# Substitutions in a minibinder against a dephospho-CoA kinase/protein folding accessory domain-containing protein

The target is a dephospho-CoA kinase/protein folding accessory domain-containing protein from Gammaproteobacteria. All structures and binding effects here are model predictions, not experimental findings.

Target sequence: MSQIEIVDYSPVWAEEFKSIAAALKQALGDLAVAIDHIGSTSVPGLAAKDVIDIQVSVKALDDQKIVNALSESGYRYRADITRDNLIGYDEGDLNMQKMYFRAPQGQRKIHIHIREIGRVNQAYALLFRDFLRDNPVVSKAYEKIKRELALRFPNDESAYYAIKDPYMDTIFSVACMNKQVNQV

Starting binder: NDAFEDILRALAEAAKFFYERIRKAIKNSSGGSDSDGDIEKLSKITIEFIFALLKPYMKKVRK

The two are predicted to dock like this:
């Protein structure tokens, strides 16, 4: 039984990520171009659900080798989850494509997103993380929103995410505008 | 500069989406406690969030 629960930031999350990333690198080898800690647990000081979100960046998403490698290590493939949902992107947009895996049975909660280098959803996760790391006032305001949503929708993940996602997309939009200004 | 105006436009569009999504989610949710009170509370913290996003850029956009 899971209820939406926002917990205080734990510095253990960064160490847990390092251990999980090493295991993923061993399983994927050269398939994994990069393995990044993403989501709210990757932002020091930000309260979050106790879930380690990880992005694995790859050259191509339709490689059965990724599924085989991770499944052999016990990661649970969610073949029904094939894309992200960002405001402004149509259902068939390749920029939203991903593969998604959950932690092996009996291990801590991990959400593993496999995304192709150079696509918008792969950049989104990094820009979102980096913006919050650099802007603690925004990070704190975002935390307040998450806590109020968890209080009001503790057993309704659909409602929780439907309201929370626009805040994330707004942070991403601001981060993108800064990057575009700085592009040479 | 144009980056500041683009940020303001994006925040205005996001504010519209926040309000509409908050209303829909509260009306459709089994978890809502006081629908009008919840809309007001979430709308207030959304405004605080928007100001938090604007604050660094207001200092950087100098006359």
């Amino acid at each position: 039984m899971s209820q939406i629960e926002i917990v205080d930031y734990s510095p253990v999350w960064a160490e847990e990520f390092k251990s999980i990333a090493a295991a993923l690198k061993q399983a994927l080898g050269d398939l994994a171009v990069a393995i990044d800690h993403i989501g709210s647990t990757s932002v020091p000081g930000l309260a979050a659900k106790d879930v380690i979100d990880i992005q694995v960046s790859v050259k191509a998403l339709d490689d059965q080798k990724i599924v085989n490698a991770l499944s052999e290590s016990g990661y649970r493939y969610r073949a029904d989850i094939t894309r992200d949902n960002l405001i402004g992107y149509d259902e068939g947009d390749l920029n939203m494509q991903k593969m998604y895996f959950r932690a092996p049975q009996g291990q801590r909660k991990i959400h593993i997103h496999i995304r192709e280098i150079g696509r918008v959803n792969q950049a989104y996760a990094l820009l979102f993380r980096d913006f919050l790391r650099d802007n603690p006032v925004v990070s704190k305001a975002y935390e307040k929103i998450k806590r109020e949503l968890a209080l009001r929708f503790p057993n309704d993940e659909s409602a929780y995410y439907a309201i929370k996602d626009p805040y994330m997309d707004t942070i991403f939009s601001v981060a993108c505008m800064n990057k575009q200004v700085n592009q040479v | 500069n144009d980056a500041f105006e683009d940020i303001l436009r994006a925040l205005a569009e996001a504010a519209k989406f926040f309000y509409e999504r908050i209303r829909k989610a509260i009306k459709n949710s089994s978890g809502g406690s006081d629908s009008d009170g919840d809309i007001e509370k979430l709308s207030k913290i959304t405004i605080e969030f928007i100001f938090a996003l604007l604050k660094p850029y207001m200092k950087k956009v100098r006359k």

The binder has 63 residues in two helices joined by a loop; every residue cited above 130 belongs to the target. On helix 1, I7 touches M177, F18 and R21 meet P166, and A25 meets I163. Helix 2 runs from salt bridges (D38 with R152, K41 with E148, E48 with K144) to a largely nonpolar stretch, where F49 lies against I145, Y167 and I171, and L53 against F131, V138 and V174. Each step modifies the baseline, the best design so far.

## Step 1: S29K and Y57F

With S29K and Y57F, predicted binding improves. In the loop, K29 gives up serine's hydrogen bond to D156 for one to the R152 backbone, and still touches F153. On helix 2, F57 lacks the hydroxyl that bonded to N178 but rests against that residue and V174. Either change could be responsible, and both enter the baseline.

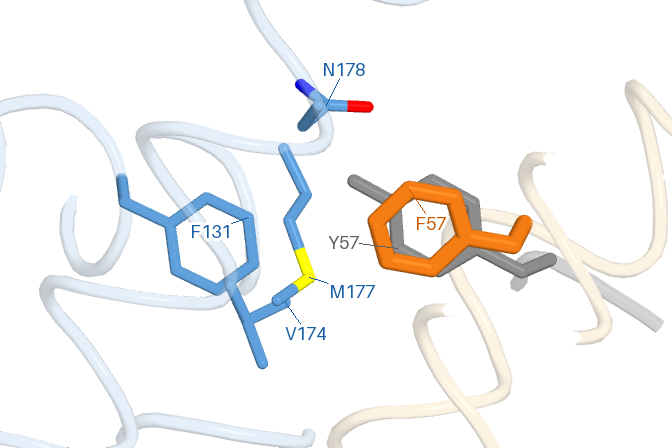
Y57F beside F131, V174, M177 and N178, with the old side chain gray, the new one orange and target residues blue. The close-ups each come from a single predicted structure, whose polar contacts are dashed; the description keeps to bonds found in a majority of the models.

## Step 2: A25E

The model suggests that A25E leaves affinity higher than before. Alanine touches F153 and I163; glutamate extends from helix 1 to A159 and A162 as well. No salt bridge appears, so the benefit probably comes from added reach and packing. E25 is kept.

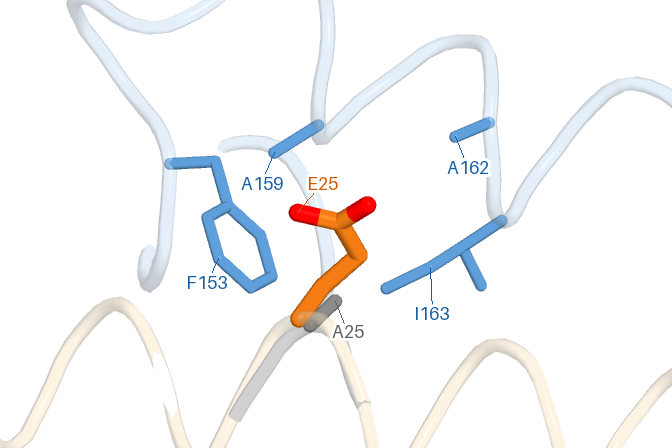
A25E with target F153, A159, A162 and I163.

## Step 3: L11I and L42Y

If we introduce L11I and L42Y, we see much looser predicted binding. I11 settles against V174, which leucine only grazes. Y42 hydrogen-bonds to the E148 backbone but loses leucine's packing on R152, while R21 comes away from I163 and P166. The ring may be too bulky here, though its effect is not isolated. The baseline stands.

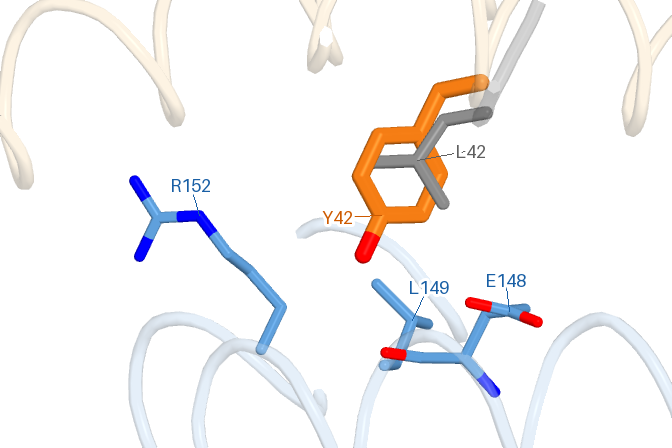
L42Y with target E148, L149 and R152.

## Step 4: E48D and F49R

With E48D and F49R, modelled binding suffers badly. The variant has no reliable placement, so its contacts are unknown. In the baseline, E48 pairs with K144 and F49 nestles among A141, Y142, I145, Y167 and I171. Putting a charge in that hydrophobic site is probably costly. Neither substitution is kept.

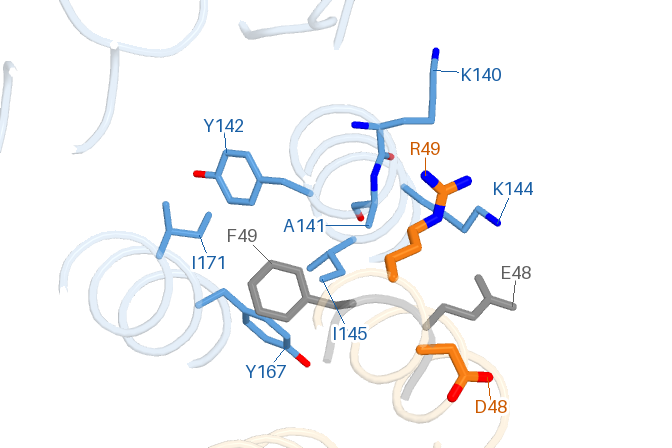
F49R and E48D laid onto the earlier pose, near target K144, I145, Y167 and I171.

## Step 5: I45L and E48D

The model suggests that I45L and E48D leave affinity about where it was. L45 meets K144, I145 and E148 just as isoleucine does. The shorter D48 loses the K144 salt bridge, which therefore seems dispensable, pointing to F49R as the main problem in step 4. The baseline is unchanged.

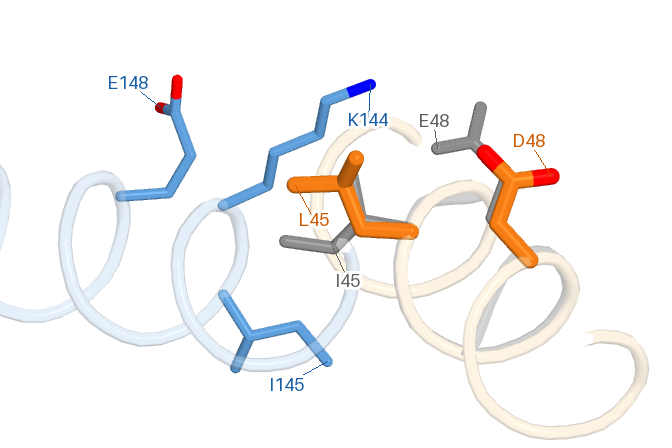
I45L and E48D with target K144, I145 and E148.

## Step 6: I45A and P56S

Introducing I45A and P56S gives tighter predicted binding. A45 keeps K144 and I145 but releases E148, which L42 now touches. S56 hydrogen-bonds to N135, where proline makes only glancing contact, and removing proline may also steady helix 2. Their contributions cannot be separated; both join the baseline.

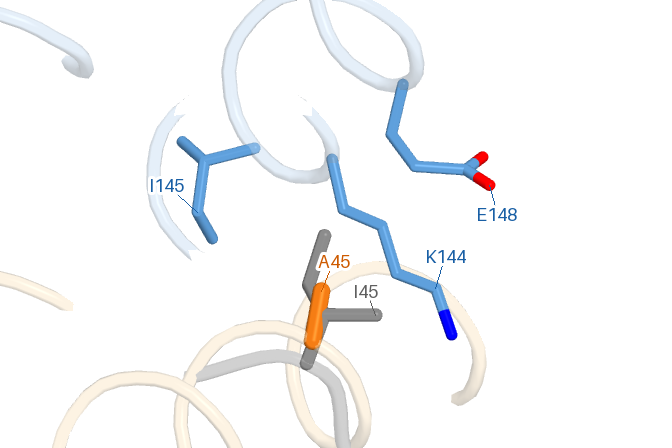
I45A with target K144, I145 and E148.

## Step 7: R21S and D38E

With R21S and D38E, computed binding suffers greatly. R21 hydrogen-bonds to the A162 backbone and lies across I163 and P166; serine is too short to do much of this. E38 preserves the R152 salt bridge without aspartate's packing, and K41 sits near the similarly charged R152. Lost packing at either position may matter. Both are discarded.

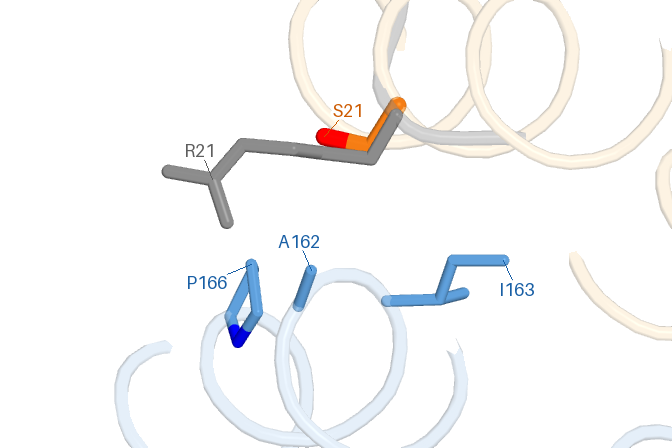
R21S with target A162, I163 and P166.

## Step 8: E25L and S56V

The model suggests that E25L and S56V leave affinity far lower than before. L25 retains I163 but loses F153 and A159, so greater hydrophobicity does not ensure better coverage. V56 touches F131 and N135 but cannot make serine's side-chain hydrogen bond, and it is a poor helix former. Either could hurt, and the baseline stays.

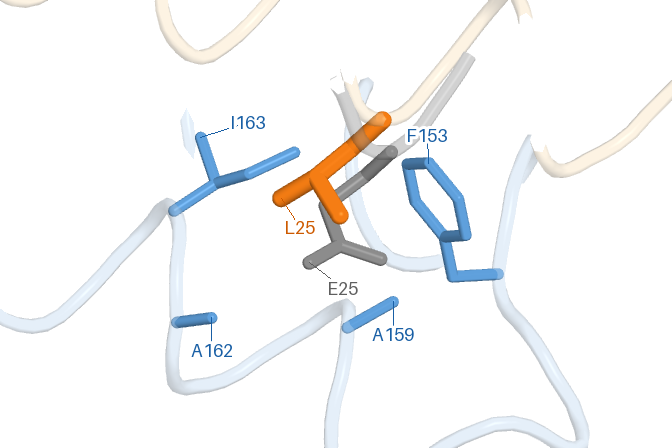
E25L with target F153, A159, A162 and I163.

## Step 9: R21I and E25Y

If we introduce R21I and E25Y, predicted binding holds roughly steady. I21 keeps I163 but loses P166 and the bond to A162. Y25 covers F153, A159, A162 and I163, perhaps compensating. Position 25 apparently need not be charged, nor is arginine indispensable at 21. Neither is carried forward.

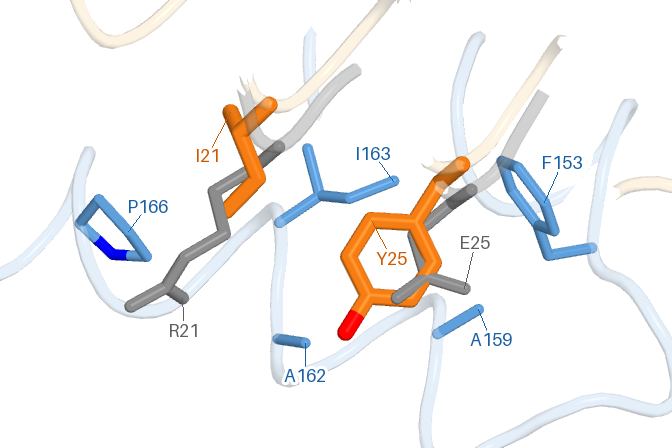
E25Y and R21I with target F153, A159, A162, I163 and P166.

## Step 10: A14Y and E25D

With A14Y and E25D, predicted binding suffers severely, and no dependable pose emerges. A14 on helix 1 sits against T170, where tyrosine may not fit. Aspartate may also fall short of the patch that E25 spans. These remain conjectures, and the baseline is retained.

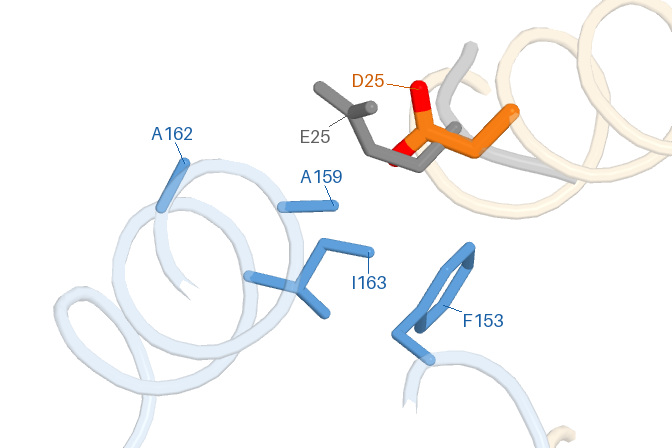
E25D with target F153, A159, A162 and I163.

## Step 11: I26V

The model suggests that I26V leaves affinity essentially where it was. The smaller valine on helix 1 only brushes F153, while K29 trades packing on R152 for a hydrogen bond to its backbone. Isoleucine's contact seems to add little. The baseline keeps I26.

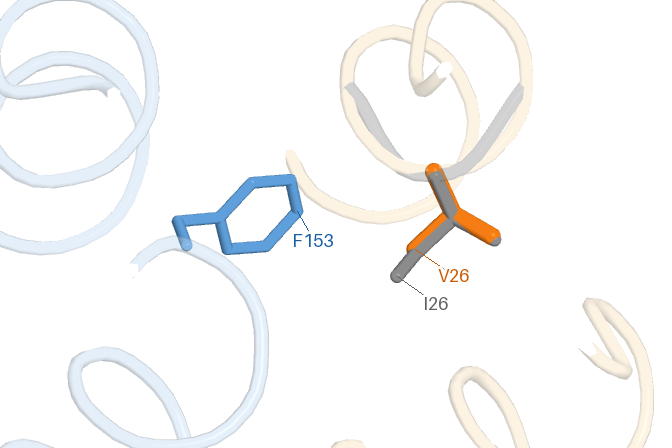
I26V with target F153.

## Step 12: F17H, I26V and K60A

Introducing F17H, I26V and K60A yields tighter modelled binding. H17 rests on P166, which phenylalanine scarcely reaches. Near the end of helix 2, A60 sits against N178 in place of a loosely engaged lysine, and S56 now hydrogen-bonds to N178. V26 again only skims F153; since it is neutral alone, the gain probably involves H17, A60 or both. All three enter the baseline.

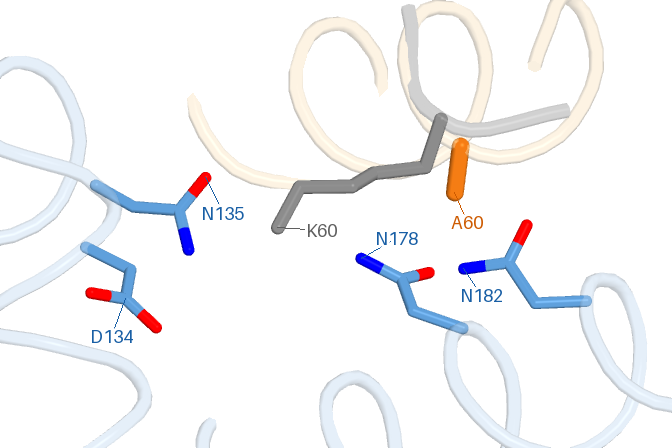
K60A with target D134, N135, N178 and N182.

## Step 13: A10F and A15G

With A10F and A15G, predicted binding is largely unaffected. F10 adds T170, S173 and V174 to alanine's contact with M177, but A14 leaves T170 and R21 leaves I163. Position 15 has no lasting target contact either way, though glycine may loosen helix 1. Gains and losses may cancel, and neither is kept.

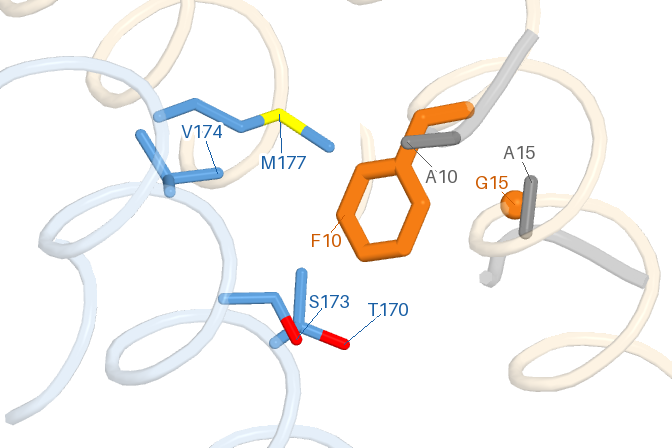
A10F and A15G with target T170, S173, V174 and M177.

## Step 14: D34E

The model suggests that D34E leaves affinity much as it was. Neither side chain engages the target steadily from this loop position, and the charge is conserved. E25 loses its contact with A162 at no evident cost. D34 remains.

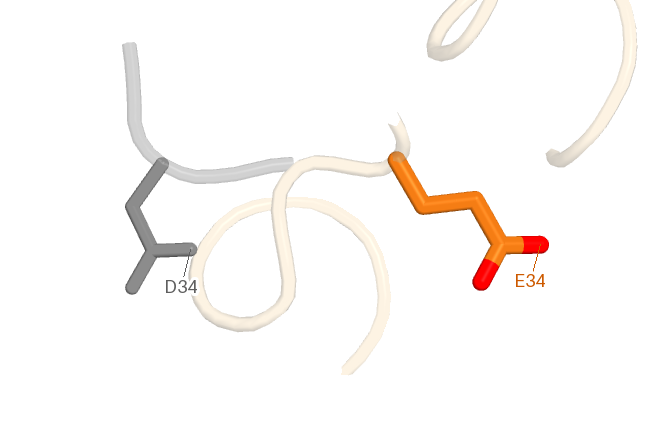
D34E, with the old binder laid onto the new pose and no target residue close enough to draw.

## Step 15: A45S and T46V

If we introduce A45S and T46V, we see looser predicted binding. The polar S45 hardly meets K144 and I145, where alanine packs. V46 resembles threonine in shape but lacks the hydroxyl that bonds to Y167, and it nearly loses touch with the ring. Both plausibly weaken the middle of helix 2's interface, and the baseline stands.

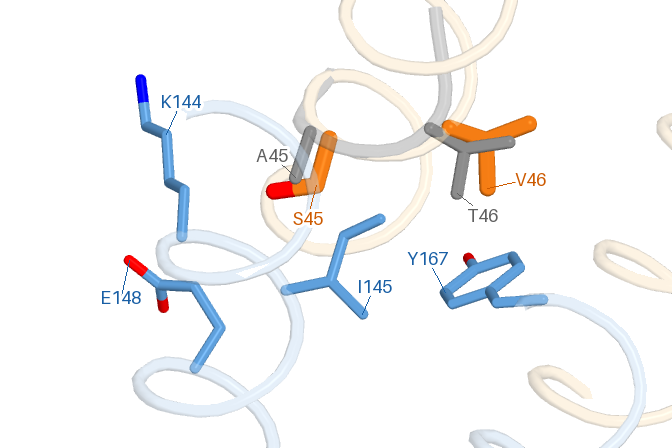
A45S and T46V with target K144, I145, E148 and Y167.

## Step 16: I7P and L42F

With I7P and L42F, computed binding suffers heavily and the binder shifts. P7 trades V174 and M177 for T170, and may distort helix 1. F42 keeps L149 but turns from E148 and R152 toward I145, I163 and Y167. Meanwhile A10, A14 and F18 lose their respective holds on M177, T170 and P166. Either substitution could drive this; both are dropped.

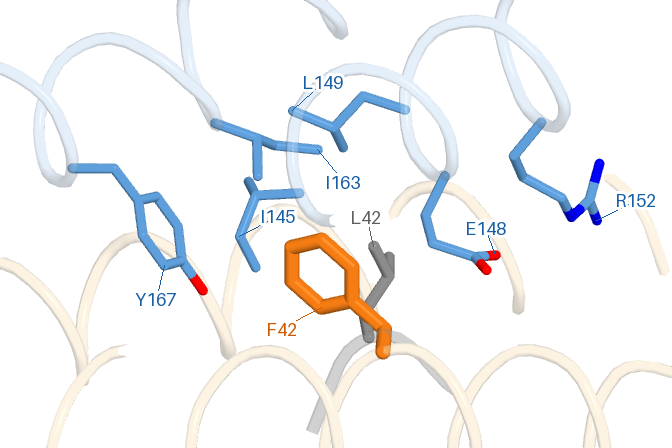
L42F with target I145, E148, L149, R152, I163 and Y167.

## Step 17: I22K, L42F and L53F

The model suggests that I22K, L42F and L53F leave affinity far lower, with no trustworthy pose. K22 brings charge to a helix 1 position bordering I163 and Y167. The phenylalanines replace leucines seated against E148, L149 and R152, and against F131, V138 and V174. Crowding is plausible but unconfirmed. The baseline is unchanged.

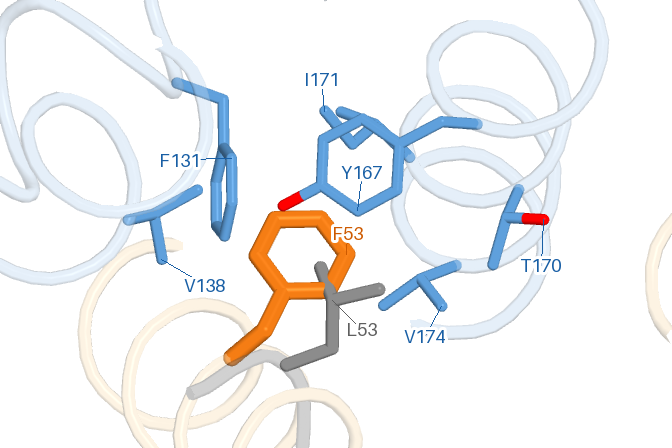
L53F with target F131, V138, Y167, T170, I171 and V174.

## Step 18: I7N, S33E and D38N

Introducing I7N, S33E and D38N gives looser predicted binding. The polar N7 largely abandons V174 and M177. N38 still touches R152, but a neutral hydrogen bond replaces the salt bridge. Loop position 33 stays clear of the target, making the other two the likelier causes. None is kept.

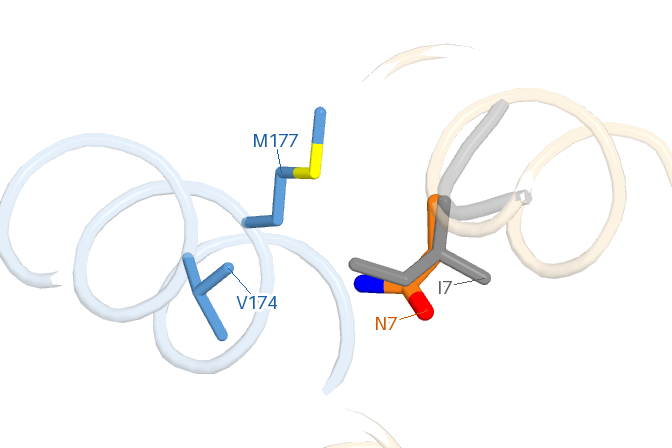
I7N with target V174 and M177.

## What the target favors

The best design is the one from step 12, carrying F17H, A25E, I26V, S29K, I45A, P56S, Y57F and K60A. Its predicted binding is far better than the starting design's, with a confidently modelled interface.

Final binder: NDAFEDILRALAEAAKHFYERIRKEVKNKSGGSDSDGDIEKLSKATIEFIFALLKSFMKAVRK

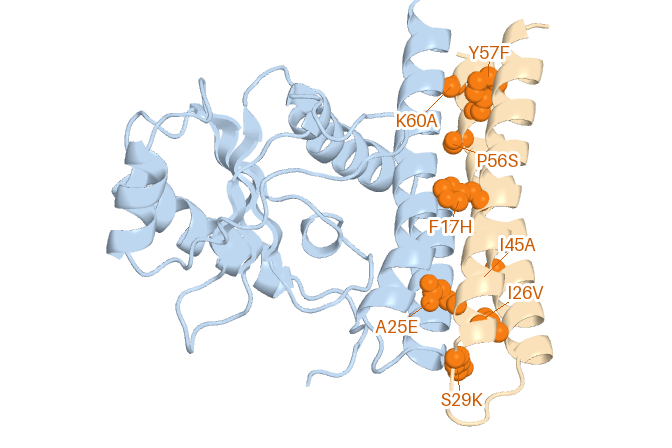
The whole final complex, target pale blue and binder pale orange, with side chains that differ from the start as orange spheres.

The predictions favor a hydrophobic core: binder F49 against Y167 and I171, L53 against F131, V138 and V174, L42 against L149, F18 against P166 and Y167, and I7 against V174 and M177. Position 25 suits a side chain that spans F153, A159 and I163, as glutamate and tyrosine do. Alanine serves at 14, 45 and 60.

Favored designs surround this core with polar contacts: D38 and K29 with R152, T46 with Y167, S56 with N178, and R21 with the A162 backbone. The salt bridge to K144 looks optional, and the loop tolerates a conservative change at 34.

The predictions argue against charge at 49, aromatic rings at 14, 42 or 53, proline or asparagine at 7, and serine at 21. Each was tried only alongside other substitutions, so these cautions are inferences, best supported at position 49 and at 42, where every aromatic variant fares far worse.